# Substitutions in an antibody Fv against a Mycenaceae SAM domain-containing protein

Target, a SAM domain-containing protein from Mycenaceae: MSSQSAARSISIAGKTIPVPVLTVEKFCTEYALGEEIQKLLEDAKFQSAGALLEVAEGDLEKAGFKLGQIAELKRALREFLAPELAK

Starting Fv, with VH and VL each numbered sequentially: VH: QVQLQQSGAEVKKPGESLKISCKGSGYSFTGFIFGWVRQMPGKGLEWMGIIVAGLDEIRYSPSFQGQVTISADKSISTAYMQWSSLKASDTAMYYCARYDLFPRKGGRYRVTLVMAIWGQGTMVTVSS VL: DIQMTQSPSTLSASVGDRVTITCRASQSIGSDLAWYQQKPGKAPKLLIYQASTLQSGVPSRFSGSESGTEFTLTISSLQPDDFATYYCQQSYSLPRTFGQGTKLEIK

Backbone model:
């Protein structure tokens, strides 16, 4: 078991399901990403902000994210991590 | 789920340069958060620094600022630590670890970063 | 720098014993403390984060608690696999500092 992973996981009916640290909805609301980015994240099946740290930019492009949306995601991720990185 | 593979042991002389590596597996490297820890022979653990590769964010412990360079290559899921001129006092085991995000109990931050998965270590020996 | 002082430095115990290791911070760090286990020649392994939250896959005989600036790792019934060196680490401020370690040995 791991050990790792973007988020904690639980098993239900033989499937492992990540337990989100910060949900996509809360992440998008708190970092002003807007509904279009939220929809793209949900359509790509992201369940938490932490999962974005494990994905290549090219995979985001394949999922339909445009250059400016990827830049906004990076901004939001920096703001999300900034308090912890300052420690 | 993720395994970290560090480069092999190194025997060097003072003044030589060195770059050691830490490769993640099973995941894209975008946004991986790596930390580095030194353990001198017979001594405890010392935190050296952290890198968020996908965001180009790096922080050093003040004790190591200017002494080493932390970097990463996202395309091959690899983090690096580099010395331009080794000293005998750099002799130590060097661990990399992946940080994961965990819920924080109350307080001023919403999440916390914890070194959850560790590489096997790279022994660096610097002697004349 | 925040100093983390562990006690005892070395602890001898027998299988089945209840073992307590203490880590004291030189100032308030909230719950920003983790416990690690390290066996000779191996990397550290995360046991507990946020003072008392058990990492996935860690046996339930391990527990952590806090009171003010004092943090305690408890092993309720020591097993042979538990003989190791234990480190606490604060993550409240830079530099993130480890305690000096507690070596748990077979009596």
């Amino acid at each position: 078991m791991s050990s790792q992973s973007a988020a904690r996981s639980i098993s239900i009916a033989g499937k492992t399901i990540p337990v989100p640290v910060l949900t996509v909805e809360k992440f998008c609301t708190e970092y002003a990403l807007g509904e279009e980015i939220q929809k793209l994240l949900e359509d790509a099946k992201f369940q938490s902000a932490g999962a974005l740290l494990e994905v290549a930019e090219g995979d985001l492009e394949k999922a339909g994210f445009k250059l400016g949306q990827i830049a906004e995601l990076k901004r939001a991720l920096r703001e999300f991590l900034a308090p912890e990185l300052a420690k | 789920q993720v395994q970290l593979q560090q480069s092999g042991a190194e025997v060097k002389k003072p003044g030589e340069s060195l770059k050691i590596s830490c490769k993640g597996s099973g995941y894209s490297f975008t946004g991986f958060i790596f930390g580095w820890v030194r353990q001198m022979p017979g001594k405890g653990l010392e935190w050296m620094g952290i890198i968020v590769a996908g965001l180009d964010e790096i922080r050093y412990s003040p004790s190591f600022q200017g002494q080493v360079t932390i970097s990463a290559d996202k395309s091959i899921s690899t983090a690096y630590m580099q010395w331009s001129s080794l000293k005998a006092s750099d002799t130590a085991m060097y661990y990399c670890a992946r940080y994961d995000l965990f819920p924080r109990k109350g307080g001023r931050y919403r999440v916390t970063l914890v070194m959850a998965i560790w590489g096997q270590g790279t022994m660096v020996t610097v002697s004349s | 720098d925040i100093q983390m002082t562990q006690s005892p430095s070395t602890l001898s115990a027998s299988v089945g014993d209840r073992v307590t290791i203490t880590c004291r911070a030189s100032q308030s760090i909230g719950s920003d403390l983790a416990w690690y286990q390290q066996k000779p020649g191996k990397a550290p392994k995360l046991l507990i984060y946020q003072a008392s939250t058990l990492q996935s896959g860690v046996p339930s005989r391990f527990s952590g608690s806090e009171s003010g600036t004092e943090f305690t790792l408890t092993i309720s019934s020591l097993q042979p696999d538990d003989f190791a060196t234990y480190y606490c680490q604060q993550s409240y401020s830079l530099p993130r500092t480890f305690g000096q370690g507690t070596k748990l040995e077979i009596k």

Nothing here is measured; every structure and outcome is a computed prediction.

## Variant 1

Q: If we introduce VH A116L + VL R96E, should we expect the binder to improve?

A: No, expect a decline. VH Ala116 in CDR-H3 has no stable target contact, while VL Arg96 in CDR-L3 hydrogen-bonds to the backbone of target Glu84 and Lys87. The variant cannot be placed reliably. Glutamate cannot donate those bonds and may repel target Glu84, although Leu116 could share the blame. The starting design remains the parent sequence, the best so far.

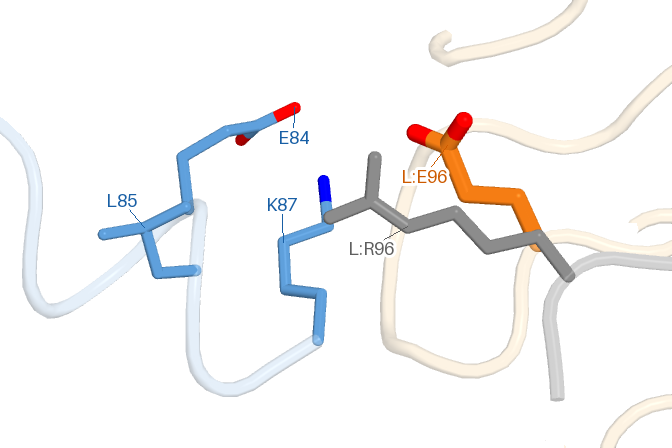
VL R96E near target Glu84, Leu85 and Lys87, overlaid on the parent's pose, with the old side chain gray, the new one orange and target residues blue. The close-ups each come from a single predicted structure, whose polar contacts are dashed; the text counts only contacts that most of the models share.

## Variant 2

Q: Is VH G54M predicted to strengthen or weaken the complex?

A: It strengthens it in the model. In CDR-H2, VH Gly54 only grazes target Lys74, whereas methionine rests against helical target Leu77. Its flexible, nonpolar side chain probably fills space that glycine leaves empty. As the binder repositions, VH Arg59 gains a hydrogen bond to the backbone of target Leu85, and VH Lys74 escapes the like charge of target Lys74. G54M enters the parent sequence.

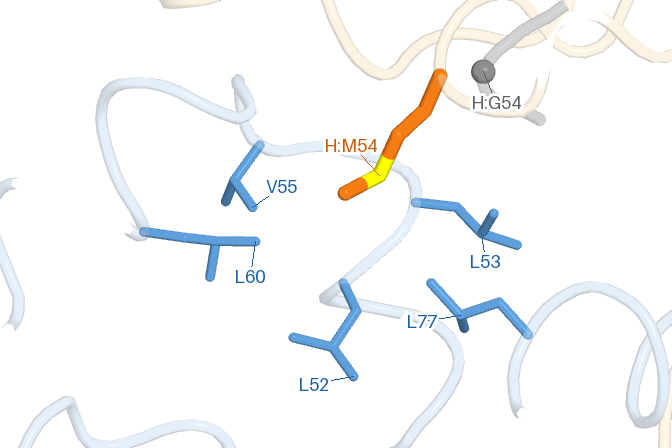
VH G54M with target Leu52, Leu53, Val55, Leu60 and Leu77.

## Variant 3

Q: Is the VH T112V variant expected to keep, gain or lose binding?

A: It is likely to keep it. Threonine and the similarly shaped valine both just brush target Glu84 from CDR-H3, so the hydroxyl seems dispensable here. The salt bridge from VH Arg98 to target Glu54 disappears without evident cost. The parent sequence stays.

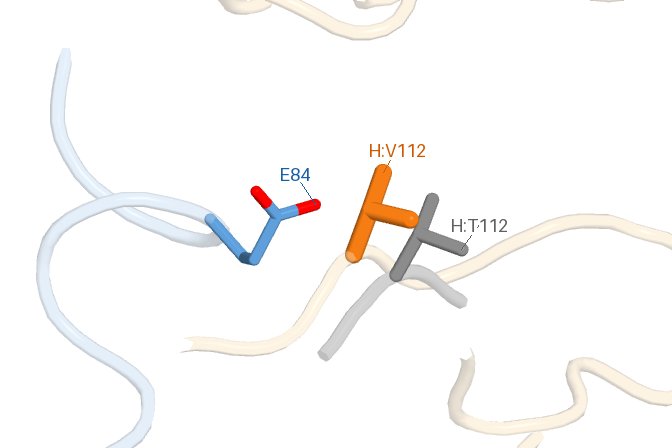
VH T112V beside target Glu84.

## Variant 4

Q: How should VH T30S + VL S93R rank against the parent sequence in predicted binding?

A: Above it. In CDR-H1, VH Thr30 skims target Val55 and Ala56, while serine hydrogen-bonds to target Glu54 through both backbone and side chain. In CDR-L3, the longer VL Arg93 lies against target Lys87, which serine scarcely reaches. The VH Arg98 bridge to target Glu54 is lost. Either substitution could supply the gain, and both are carried forward.

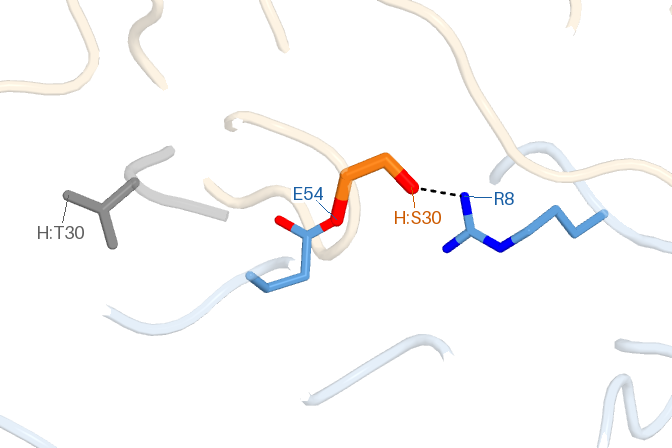
VH T30S near target Arg8 and Glu54, with the old binder overlaid on the new pose.

## Variant 5

Q: Is predicted binding worse or better with VH L55W?

A: Much worse. VH Leu55 in CDR-H2 nestles against Lys74, Leu77 and Arg78 of a target helix, and its backbone hydrogen-bonds to Arg78. Tryptophan reaches target Leu81 but gives up Lys74 and the hydrogen bond. The bulky ring seems to displace the binder, bringing VH Arg59 near the like-charged target Arg78. Leucine stays.

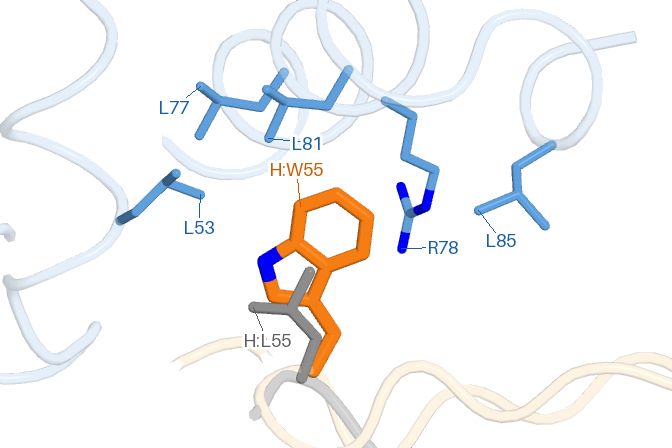
VH L55W with target Leu77, Arg78 and Leu81, the old binder overlaid on the new pose.

## Variant 6

Q: Up, down or flat: predicted binding after VH S28Y?

A: Flat. VH Ser28 in CDR-H1 makes only glancing contact with target Glu54, and tyrosine finds no lasting partner. In the adjusted pose, VH Phe102 meets target Arg8 while VH Phe32 leaves target Val55. The added ring apparently has nothing to lean on, and it is not adopted.

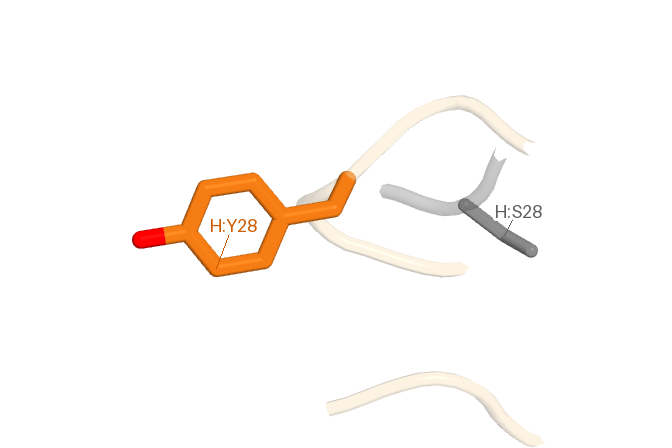
VH S28Y, with the old binder overlaid on the new pose and no target residue near enough to draw.

## Variant 7

Q: Should we expect VH S30T + V111L to improve the binder?

A: No, expect no meaningful change. Restoring VH Thr30 removes the hydrogen bonds to target Glu54, although VH Arg98 regains its bridge to that residue. In CDR-H3, VH Leu111 keeps valine's contact with target Phe80 but not with Val21. Ser30's bonds may be replaceable, though the paired substitutions could mask each other. Neither is kept.

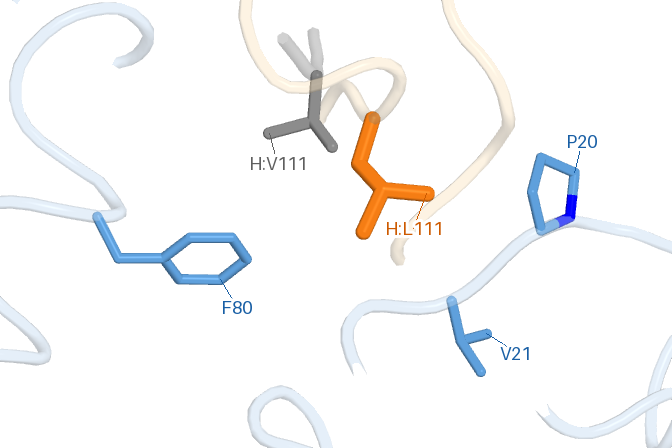
VH V111L with target Pro20, Val21 and Phe80.

## Variant 8

Q: Does VH Y109F strengthen or weaken the modelled complex?

A: It does neither. Both rings lie against target loop residue Leu22 from CDR-H3, and phenylalanine also meets target Lys26. The ring probably matters more than its hydroxyl. Elsewhere, VH Arg98 bridges to target Glu54 and VH Phe32 leaves target Glu54 and Val55. The parent sequence keeps tyrosine.

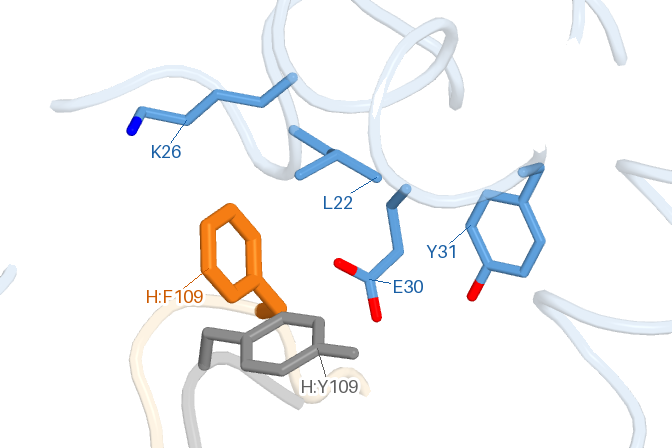
VH Y109F with target Leu22, Lys26, Glu30 and Tyr31.

## Variant 9

Q: Would the VH L113R variant be expected to keep, gain or lose binding?

A: It is likely to lose a great deal. VH Leu113 in CDR-H3 sits against target Glu84 and hydrogen-bonds to it through the backbone. With arginine, no dependable binding arrangement emerges. An opposite charge looks attractive beside glutamate, but a long, charged side chain may fit poorly so near the nonpolar target Phe80 and Leu81. Leucine stays.

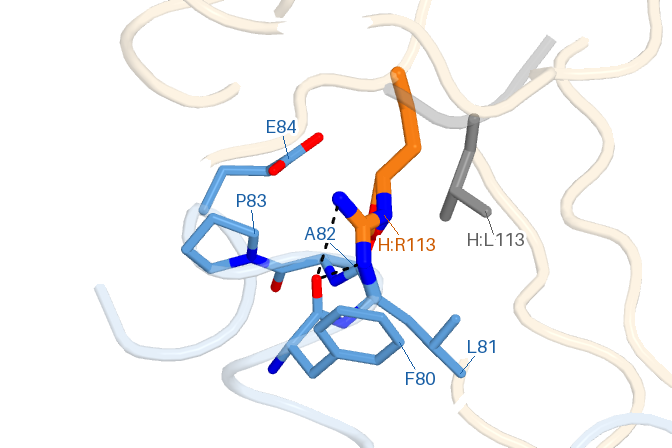
VH L113R with target Phe80, Leu81 and Glu84.

## Variant 10

Q: Where should VH M54G rank against the parent sequence in predicted binding?

A: Far below it. VH Met54 now lightly touches a mostly nonpolar patch that includes target Leu52, Leu53, Val55 and Leu60, while glycine merely grazes target Lys74. The binder moves, and new contacts from VH Phe29 to target Val55, Glu57 and Leu60 do not compensate. Together with variant 2, this suggests that filling the space matters even when each contact is light. Methionine stays.

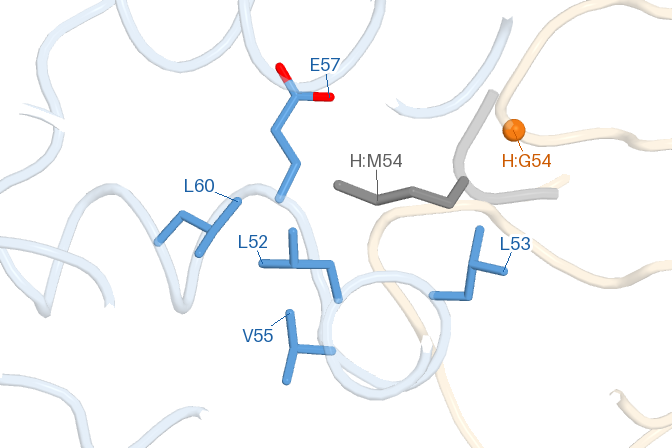
VH M54G with target Leu52, Leu53, Val55, Glu57 and Leu60.

## Variant 11

Q: Does VH L101Y make predicted binding worse or better?

A: Far worse. VH Leu101 in CDR-H3 sits loosely among target Ala7, Gly50, Leu53, Phe80 and Leu81. Tyrosine presses against target Val19, Leu53 and Leu81, but the binder shifts and VH Ile50 loses target Leu85. VH Asp56 gains a bridge to target Lys74 yet nears target Glu57, and VH Arg59 nears target Arg78. The larger ring may force these like charges together. Leucine stays.

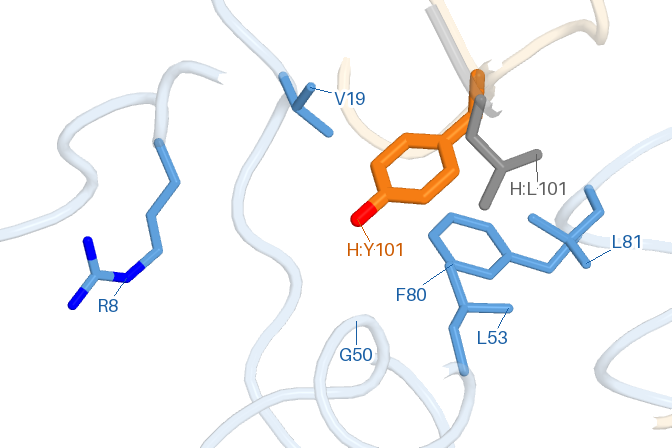
VH L101Y with target Val19, Gly50, Leu53, Phe80 and Leu81.

## Variant 12

Q: Does predicted binding go up, down or stay flat after VH V111P?

A: It stays flat. Proline preserves valine's contacts with target Val21 and Phe80, although the pose adjusts and VH Thr112 loses a hydrogen bond to target Glu84. A compact nonpolar side chain seems sufficient here. The parent sequence is unchanged.

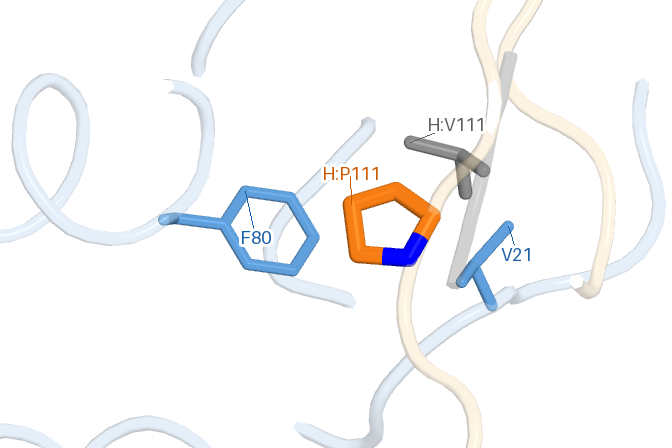
VH V111P with target Val21 and Phe80.

## Variant 13

Q: If we introduce VH L101I + Y109F, should we expect an improvement?

A: No, expect much the same binding. VH Ile101 settles against target Gly50 in place of leucine's scattered light contacts, and VH Phe109 again meets target Leu22 and Lys26. Since Y109F alone is neutral, isoleucine appears tolerated, probably because it is aliphatic and matches leucine in size. Neither substitution is adopted.

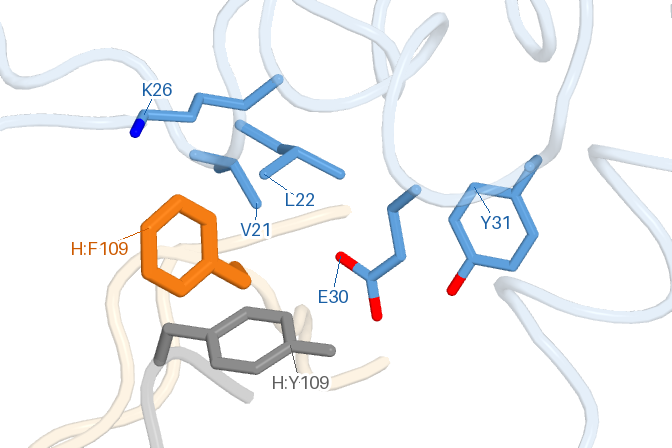
VH Y109F with target Val21, Leu22, Lys26, Glu30 and Tyr31.

## Variant 14

Q: Is the complex predicted to be stronger or weaker with VH G31N?

A: Weaker. The backbone of VH Gly31 in CDR-H1 hydrogen-bonds to target Glu54, whereas asparagine holds no consistent contact. The binder moves, separating VH Phe32 from target Glu54 and Val55, and VH Ile50 from target Leu85. Glycine may allow a close approach or a backbone shape that asparagine does not, and it stays.

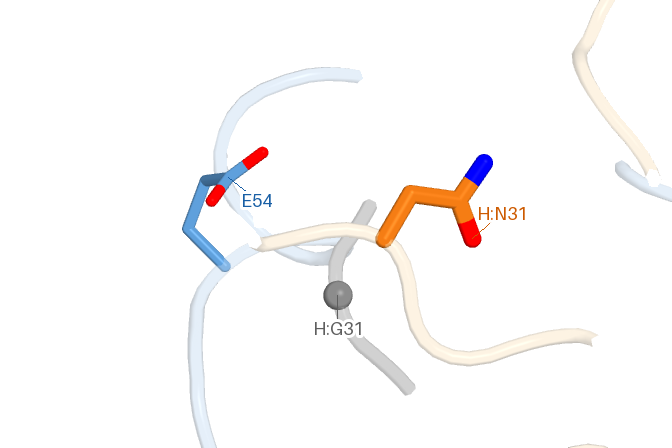
VH G31N beside target Glu54.

## Variant 15

Q: Is VH Y109P + VL L94G expected to keep, gain or lose binding?

A: It is likely to lose binding. VH Pro109 contacts target Phe80 and Pro83, abandoning tyrosine's partner Leu22. In CDR-L3, VL Leu94 covers target Leu85, but glycine only skims target Lys87. Both substitutions remove nonpolar bulk and could alter loop shape, so their effects cannot be separated. Both are dropped.

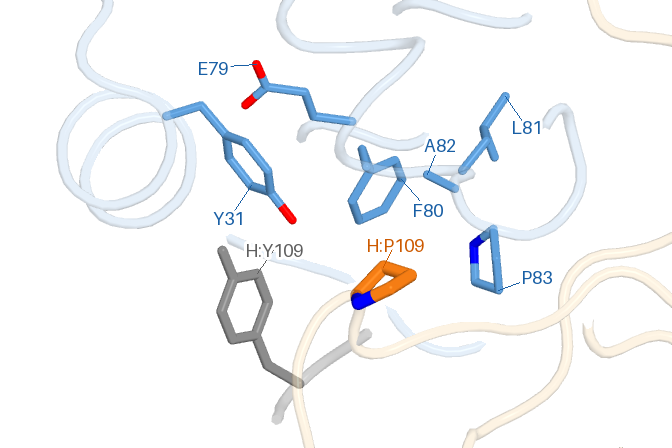
VH Y109P near target Phe80 and Pro83, with the old binder overlaid on the new pose.

## Variant 16

Q: How should VH F102D rank against the parent sequence in predicted binding?

A: Below it. VH Phe102 in CDR-H3 just brushes target Ala7, and aspartate brushes target Arg8 without forming a salt bridge. These faint contacts do not explain the decline. The effect may be indirect, since the binder shifts and VH Phe32 and Thr112 lose target contacts. Phenylalanine stays.

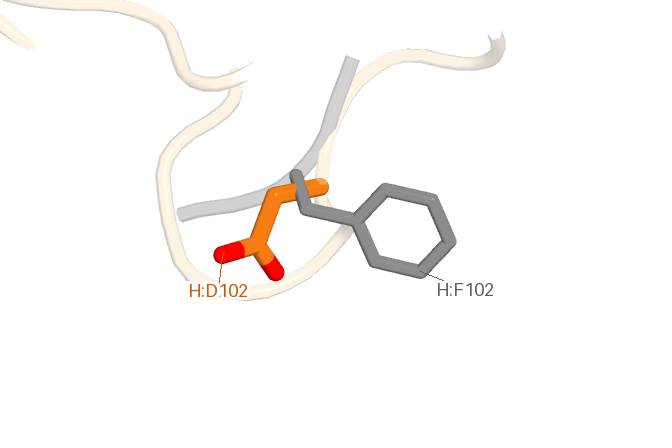
VH F102D, with the old binder overlaid on the new pose and no target residue close enough to show.

## Variant 17

Q: Is predicted binding worse or better with VH F32G?

A: Better. VH Phe32 in CDR-H1 leans on target Glu54 and Val55, while glycine makes a backbone-to-backbone hydrogen bond with target Leu53. VH Gly31 pairs likewise with target Glu54, VH Phe29 takes over target Val55, and VH Met54 reaches target Ala56. Removing the ring probably lets the loop settle closer, outweighing the lost contact between VH Glu57 and target Leu85. F32G joins the parent sequence.

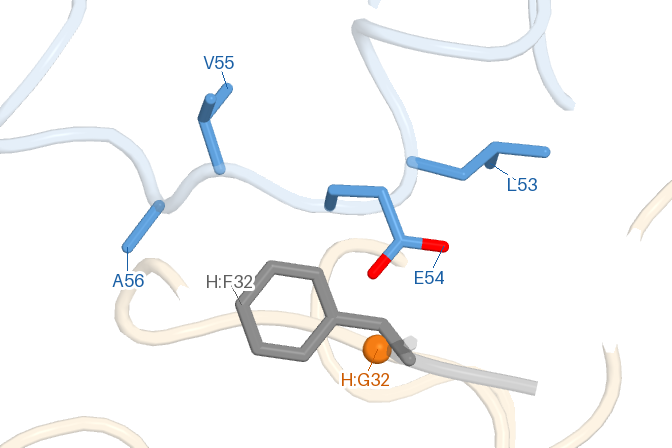
VH F32G with target Leu53, Glu54, Val55 and Ala56.

## Variant 18

Q: Up, down or flat: predicted binding after VH V111P in this parent sequence?

A: Flat. The pose adjusts, but valine and proline both rest against target Phe80. As in variant 12, either compact side chain seems to serve, and valine stays.

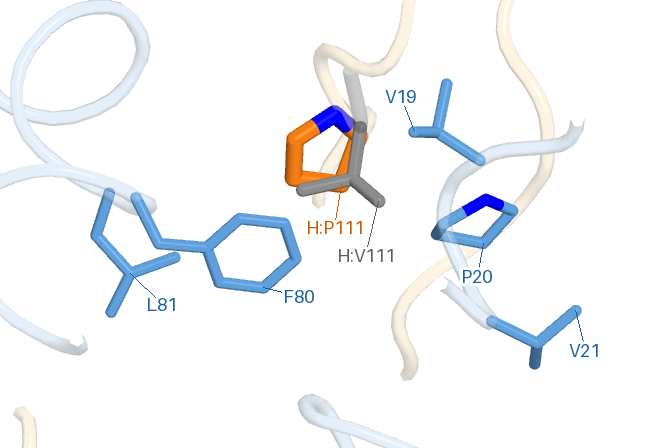
VH V111P with target Val19, Pro20, Val21, Phe80 and Leu81.

## What the predictions favor

The best design is variant 17, carrying VH T30S + F32G + G54M and VL S93R. It is predicted to bind far better than the starting Fv, with moderate confidence in the modelled interface.

Its sequence: VH: QVQLQQSGAEVKKPGESLKISCKGSGYSFSGGIFGWVRQMPGKGLEWMGIIVAMLDEIRYSPSFQGQVTISADKSISTAYMQWSSLKASDTAMYYCARYDLFPRKGGRYRVTLVMAIWGQGTMVTVSS VL: DIQMTQSPSTLSASVGDRVTITCRASQSIGSDLAWYQQKPGKAPKLLIYQASTLQSGVPSRFSGSESGTEFTLTISSLQPDDFATYYCQQSYRLPRTFGQGTKLEIK

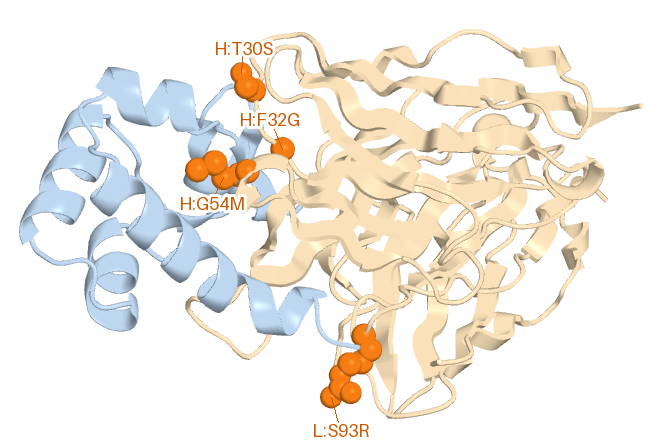
The whole final complex, with the target pale blue, the binder pale orange and side chains that differ from the start shown as orange spheres.

Along target Leu53 to Ala56, the predictions favor close backbone pairing, with glycine at VH 31 and 32. They also favor a flexible nonpolar side chain at VH 54, where methionine ends up against target Val55 and Ala56.

The target surface from Lys74 to Leu85 appears to want moderately sized aliphatic partners: leucine at VH 55 and 113, and leucine or isoleucine at VH 101. VH Ile50, VH Val52 and VL Leu94 cover target Leu85. Valine or proline suits VH 111 against target Phe80, and either tyrosine or phenylalanine suits VH 109 against target Leu22.

Complementary charges complete the modelled interface. VH Glu57 pairs with target Arg78, VH Arg98 with target Glu54, and VH Arg104 and VL Arg96 with target Glu84. VL Arg93 holds the backbone of target Lys87, though its benefit is never tested alone.

The predictions argue against large aromatic rings at VH 55 and 101, arginine at VH 113, aspartate at VH 102, asparagine at VH 31 and glycine at VH 54. On the less direct evidence of paired substitutions, they also discourage reversing the charge at VL 96 or stripping the bulk from VH 109 and VL 94 together.